Changing a minibinder against spermine/spermidine acetyltransferase

The target was a spermine/spermidine acetyltransferase from Erysipelotrichales, and the binder was a helical miniprotein of 78 residues.

Target sequence: MLKYRRIYELDDELYDFHLRQKQYYLLEGTVPTKEYIIEQMDNPEGFDEKDHYIKKIYYNEKMVALIDYQIGYRFSMKHDNSCLWIGLFLVDESWQRKGIGKEIMEFMIDEYKETCSTVQLACIKENLKGLCFWEKLGFKEIDVKRCGNLEVRVLEKGI

Starting binder: GVDFSSMTLEEALRAFRDAARENGGFAYFPYTAALFRKFDLDEIIDEVRELLEEADDPEDIEALEILLERFERRRRRR

Structure prediction before any mutation:
Amino acid sequence: MLKYRRIYELDDELYDFHLRQKQYYLLEGTVPTKEYIIEQMDNPEGFDEKDHYIKKIYYNEKMVALIDYQIGYRFSMKHDNSCLWIGLFLVDESWQRKGIGKEIMEFMIDEYKETCSTVQLACIKENLKGLCFWEKLGFKEIDVKRCGNLEVRVLEKGI
Amino acid sequence: GVDFSSMTLEEALRAFRDAARENGGFAYFPYTAALFRKFDLDEIIDEVRELLEEADDPEDIEALEILLERFERRRRRR
């Protein structure tokens, strides 16, 4: 059974979790220093702690995933409180392909379907595994944007 | 990643503002990370305020106001 723990700051466990996600950071083209992770965790534009959630996800006392999300559309600079935006979703490399990512997303959709009408995220163009994962869950591309030097696919699912 | 090694602070912030206009919030994190590798937070805040004083375009103003709030929040946590 997966357990969800909301966090507000970087600790050693979370730092070590980020260091293990080597494929993700190779795609992103960066090194996850503590300073990088702290900036990544900052509240999005126009939102505060009550609208922004960062959760560690545990299976049998082991951290297997991380989800960073907000209620409200982050990237159009217009507020749409019916949108759940996933800023970062990582399943630990050693726990991938065991259905954990699907279970987490099903939980998230069930948890928020009464207050949100869509889920949106951006997936790095070269992240073929991630794109396949989202497509199988019924997400569809609605836009393409640049995130620094990276091209990202903006994906959406109705809920 | 984003590289500001050959830019002045004003040049880097103008590039950041322009990326924010084109891509929305997708620009904020990678450009912020690049700024902090080279420039001082207090100087960044001062330059954003100067750019705000010059700005006439509502989208430029909105982008710069978002940057200012983000950087001032970081200074308060320092």

The site on the target included an acidic helix and loop (E35, Y36, E39, Q40, D42, E45), a largely nonpolar group (F75, M77, W85, A122, V152, V154), and a strand and loop from K145 to N149.

Structures and outcomes alike were computed rather than measured, with each effect judged by comparing predicted interfaces. Each variant was made from, and compared with, the best design so far, called the current lead.

1. The first variant changed F to L at position 29, in helix 2, and R to K at position 74, in helix 4. The old contacts were unknown, since the starting binder could not be placed reliably. All told, this variant was predicted to bind far more strongly, and it became the current lead. L29 rested against target Y36, E39 and Q40, while K74 formed salt bridges with target E35 and E39. The smaller leucine may have fitted that helix better, but neither change was tested alone.

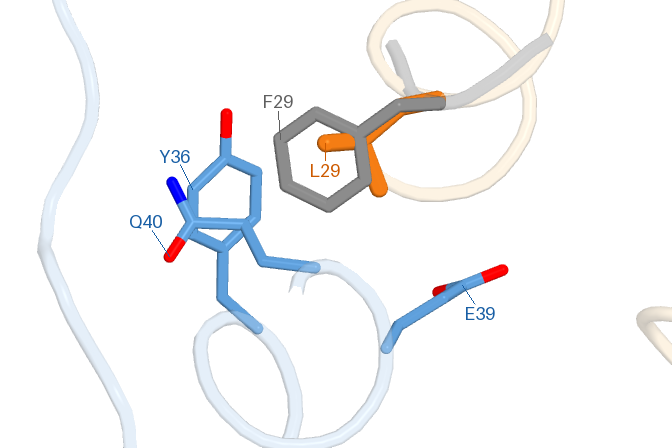
F to L at position 29, with the old side chain gray, the new one orange, and target Y36, E39 and Q40 blue. Each close-up shows one of several predicted models, with close polar atoms joined by dashes; only those that persist from model to model count as bonds in the text.

2. Next came N to I at position 23 and I to N at position 66. N23 had touched target R146 and hydrogen-bonded to its backbone, and I66 had met target E45. When introduced into this binder, the pair impaired predicted binding and was dropped. I23 lay against target K145, R146 and C147, and N66 still met E45, but contacts with target G148 and D42 were lost elsewhere. An isoleucine side chain cannot hydrogen-bond, which may account for part of the cost.

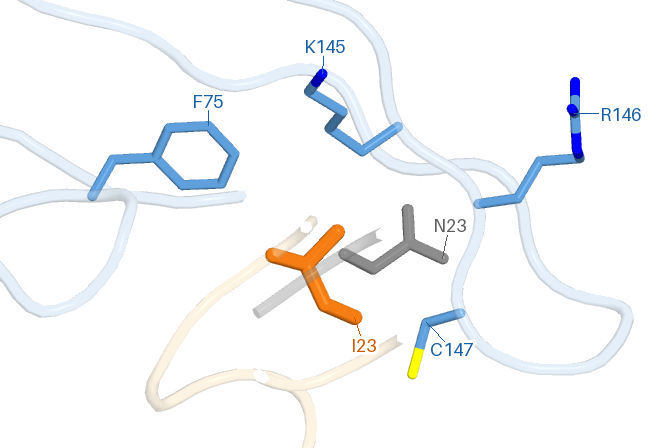
N to I at position 23, with target F75, K145, R146 and C147.

3. This variant combined F to Y at position 26 with R to F at position 77. F26 had nestled among target F75, W85, A122, K145, C147, V152 and V154, and R77 had made a salt bridge with target D42. The short version was likely far worse binding, so the lead stayed. No reliable placement emerged. Burying a hydroxyl in a mostly nonpolar pocket, removing a charge pair, or both could have been responsible.

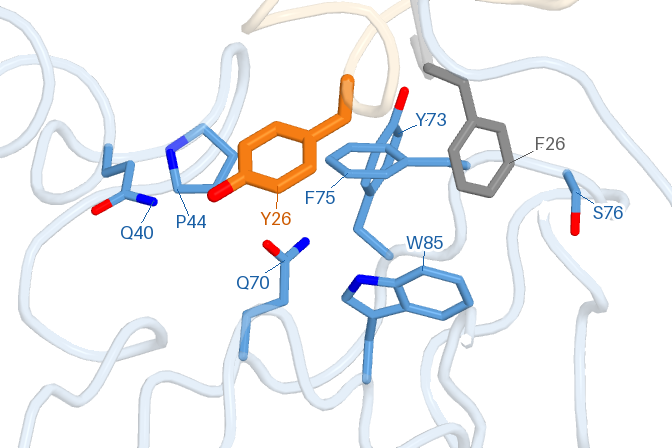
F to Y at position 26, overlaid on the earlier design's pose, with target residues including Y73, F75 and W85.

4. Y to N at position 31 replaced a helix 2 residue that only grazed target G148. The change seemed to leave predicted affinity far lower and was discarded. The binder's position became uncertain, which so faint a contact does not explain. Perhaps the ring supported the binder's own fold.

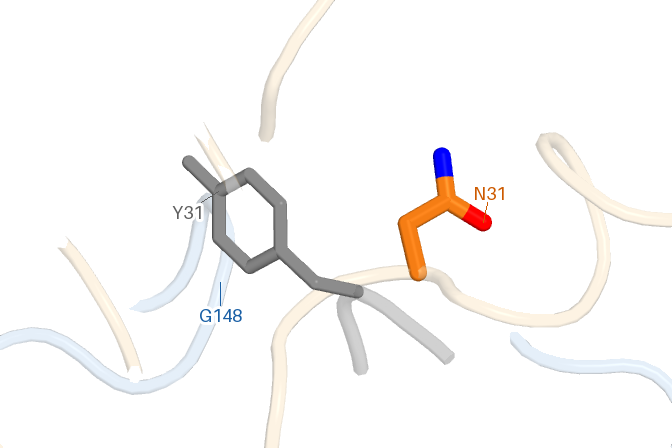
Y to N at position 31, overlaid on the earlier design's pose, with target G148.

5. V to I at position 2 enlarged a loop residue that touched target G148. Modelled binding held about steady, and the lead kept valine. I2 met the same glycine, and binder Y28 gained contact with target M77. The extra carbon apparently offered little.

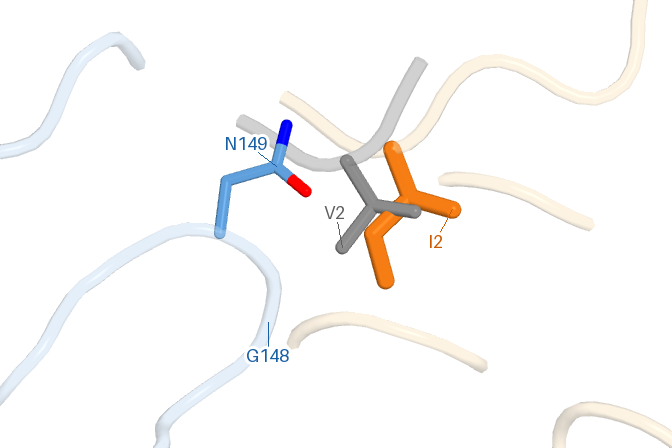
V to I at position 2, with target G148 and N149.

6. N to R at position 23 came with Y to H at position 28. N23 had bonded to the backbone of target R146, while Y28 had brushed target E45. The predicted effect, judged against the current lead, was a large reduction in binding, and neither change was kept. The complex could not be modelled with confidence. Both variants lacking N23 had fared worse, suggesting that its hydrogen bond mattered, though each carried a second change.

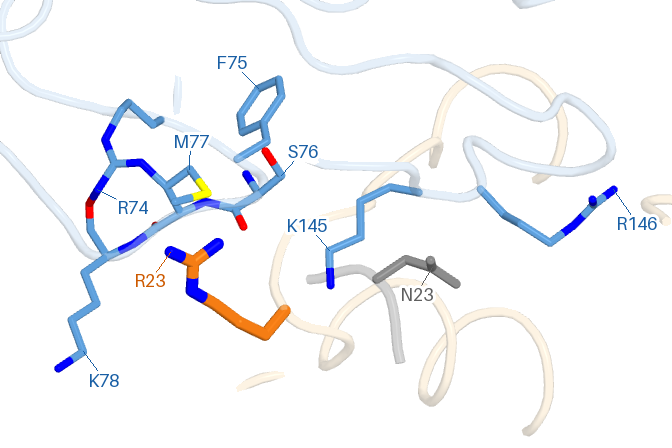
N to R at position 23, overlaid on the earlier design's pose, with target residues including F75, M77, K145 and R146.

7. A to M at position 33 was paired with L to I at position 41. A33 had touched target Y36, whereas L41, in helix 3, had no lasting target contact. All told, the variant was predicted to bind more strongly and became the current lead. M33 spanned target E35, Y36 and E39, binder Y28 reached target M77, and I41 stayed off the interface. The long, flexible methionine plausibly covered more of the target helix, although I41 may also have contributed.

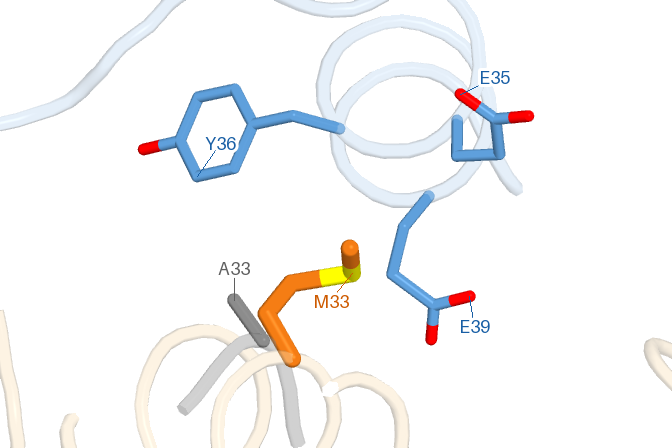
A to M at position 33, with target E35, Y36 and E39.

8. T to V at position 32 swapped a hydroxyl for a methyl group in a residue lying against target E39. In this binder, the change impaired predicted binding and was dropped. V32 still touched E39, while binder K74 gained a salt bridge with target E35 and binder Y28 lost target M77. A polar side chain may suit this acidic neighbour better.

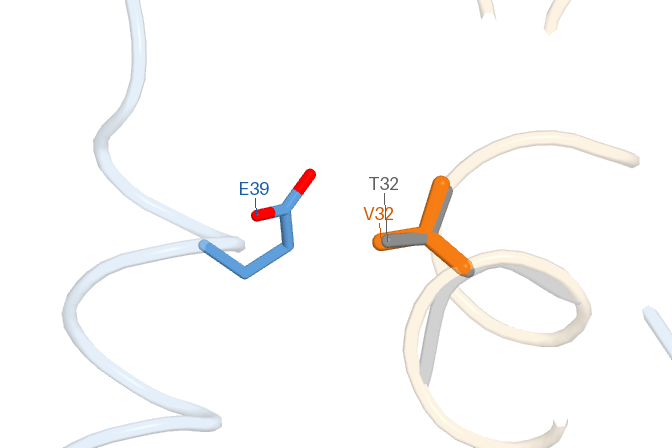
T to V at position 32, with target E39.

9. L to F at position 29 accompanied R to Q at position 70. L29 had rested on target Y36, E39 and Q40, and R70 had formed salt bridges with target E39 and E45. In short, binding was expected to be far worse, and the lead stood. F29 kept the same partners, but Q70 made no stable target contact, and binder T32, M33 and R73 each lost some packing. Removing a positive charge from between acidic residues was a likely cause, though the bulkier ring could have shared the blame.

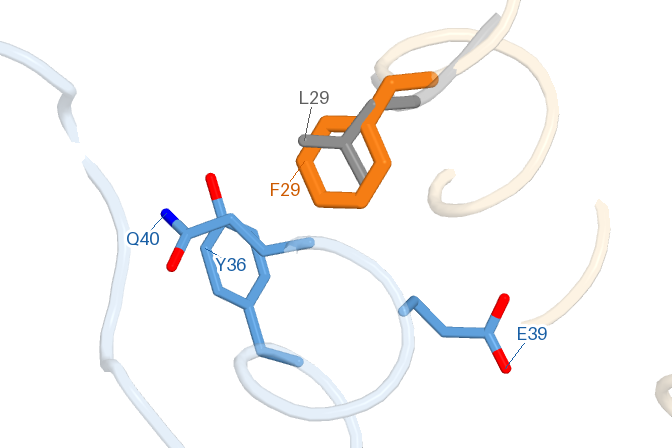
L to F at position 29, with target Y36, E39 and Q40.

10. D to G at position 40 altered a binder loop residue with no regular target partner. It appeared to leave computed affinity higher, and the variant became the current lead. G40 had no partner either, and binder R70 lost its packing against target E45, so the contacts did not explain the gain. Glycine may have eased the turn, or losing a negative charge may have reduced repulsion from the acidic site.

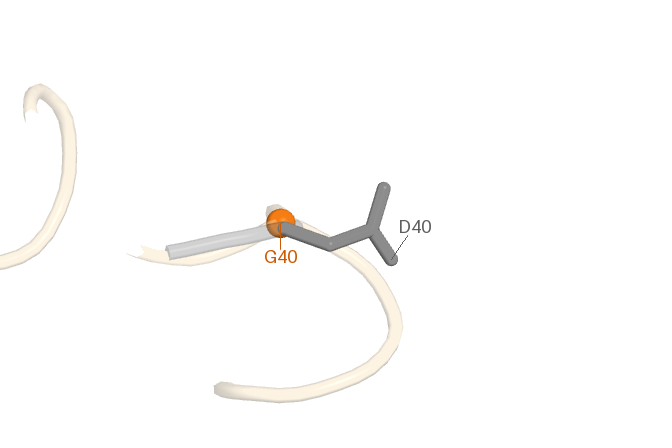
D to G at position 40, with no target residue near enough to draw.

11. A to T at position 55 came with I to L at position 66. A55 had sat in a loop off the interface, and I66 against target E45. Modelled binding dropped, so both were left behind. T55 stayed off the interface and L66 still met E45. Binder Y28 and R70 gained contacts with target E45 and D42 respectively, while binder V2, E69 and R73 lost some packing, suggesting a less favorable seating.

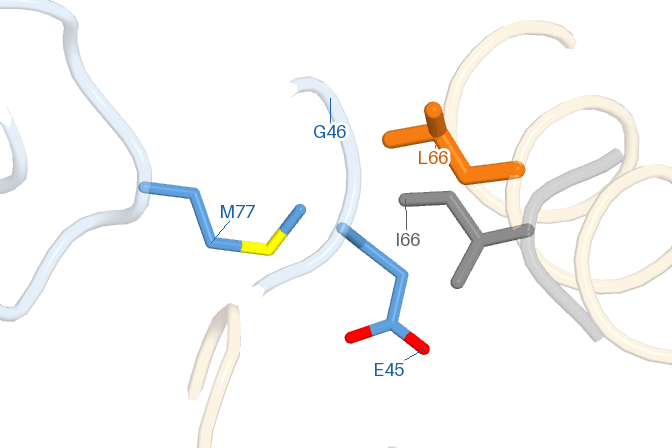
I to L at position 66, with target E45, G46 and M77.

12. E to A at position 53 removed a helix 3 charge that had no persistent target contact. Against the current lead, the predicted effect on binding was about neutral, and glutamate was retained. A53 did not engage the target either, which probably explained the tolerance, although binder E69 lost touch with target E45.

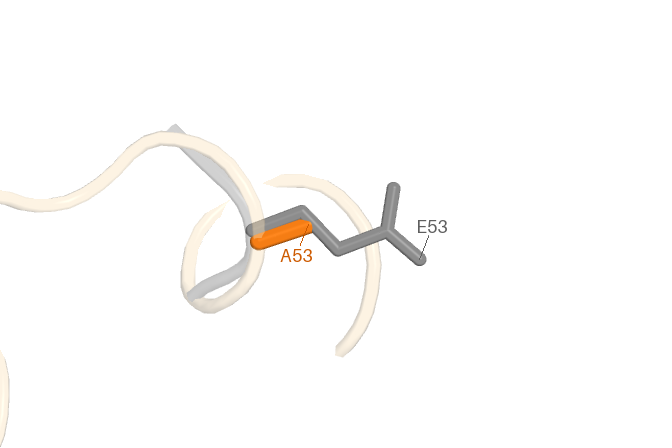
E to A at position 53, with no target residue near enough to draw.

13. A to H at position 15, in helix 1, was combined with R to A at position 37, in helix 2. Neither old residue had consistently touched the target. All told, the variant was predicted to bind far more weakly and was set aside. It had no dependable placement. An indirect effect on the fold was possible, but this pair could not show which change mattered.

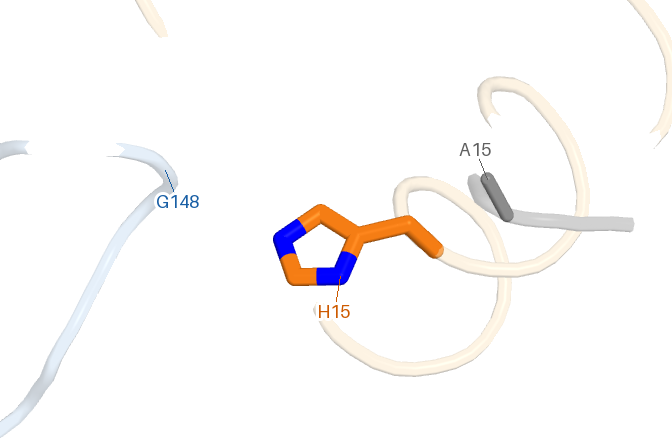
A to H at position 15, overlaid on the earlier design's pose, with target G148.

14. I to L at position 66, beside target E45, was then made alone. Introduced into the lead, it impaired predicted binding and was not kept. L66 still met E45, and the contacts of binder Y28, E69, R70 and R73 shifted as in variant 11. Leucine therefore sufficed for a loss without T55. Since the asparagine variant had also fared worse, isoleucine's particular branched shape may have mattered more than nonpolar character alone.

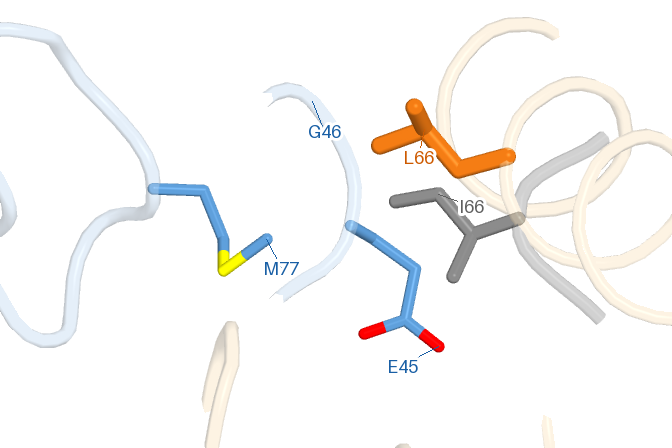
I to L at position 66, with target E45, G46 and M77.

15. S to G at position 6 trimmed a loop residue with no settled target contact. The short version was likely no change in binding, and the lead kept serine. No contacts were gained or lost, suggesting that this side chain contributed little.

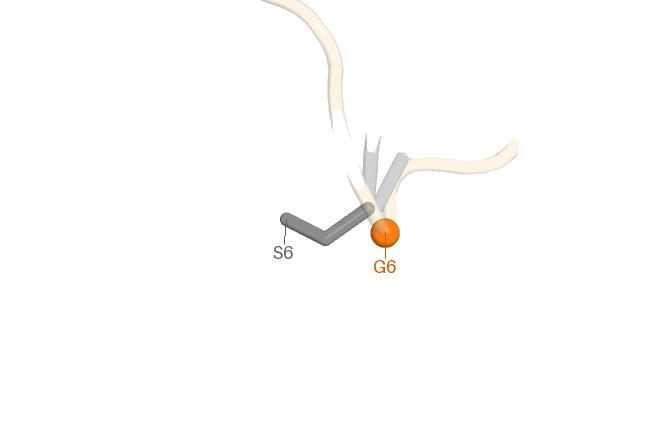
S to G at position 6, with no target residue near enough to draw.

16. R to A at position 37 was made by itself, removing an arginine with no lasting target partner. It seemed to leave predicted affinity far lower, and the lead was unchanged. Again the binder could not be placed reliably, so this change was enough to reproduce the loss in variant 13, leaving the effect of H15 unknown. The contacts offered no explanation. R37 may have stabilized the binder or attracted the acidic site from a distance.

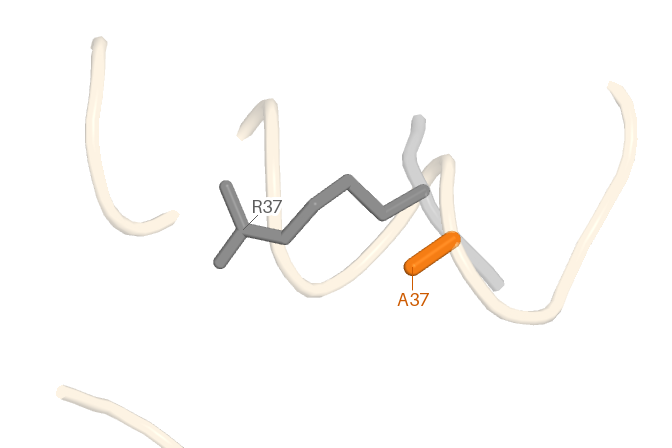
R to A at position 37, overlaid on the earlier design's pose, with no target residue near enough to draw.

The best design overall was variant 10, with a confidently modelled interface and far better predicted binding than the start. It carried F to L at position 29, A to M at position 33, D to G at position 40, L to I at position 41 and R to K at position 74.

Final binder: GVDFSSMTLEEALRAFRDAARENGGFAYLPYTMALFRKFGIDEIIDEVRELLEEADDPEDIEALEILLERFERKRRRR

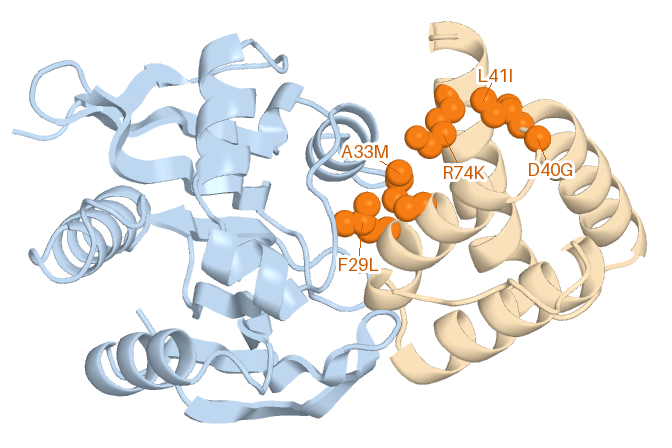
The final complex, with the target pale blue, the binder pale orange, and side chains that differ from the start as orange spheres.

Against this target, the predictions favored a nonpolar face on binder helix 2, with F26 in the pocket around target F75 and W85, and L29, M33 and F36 along the target helix from E35 to Q40. They also favored positive side chains on helix 4, where R70 paired with target E39 and E45, K74 with E39, and R73 and R77 with D42. Elsewhere on the binder, they preferred a hydrogen-bonding asparagine at 23, a polar threonine at 32 and isoleucine at 66.

The predictions argued against replacing binder Y31 or R37 with small residues, and for glycine at 40, even though these positions made little or no contact. They also cautioned against adding a hydroxyl at 26 or removing the charges at 70 and 77, although that evidence, like the evidence for positions 23, 29, 33 and 74, came only from paired changes.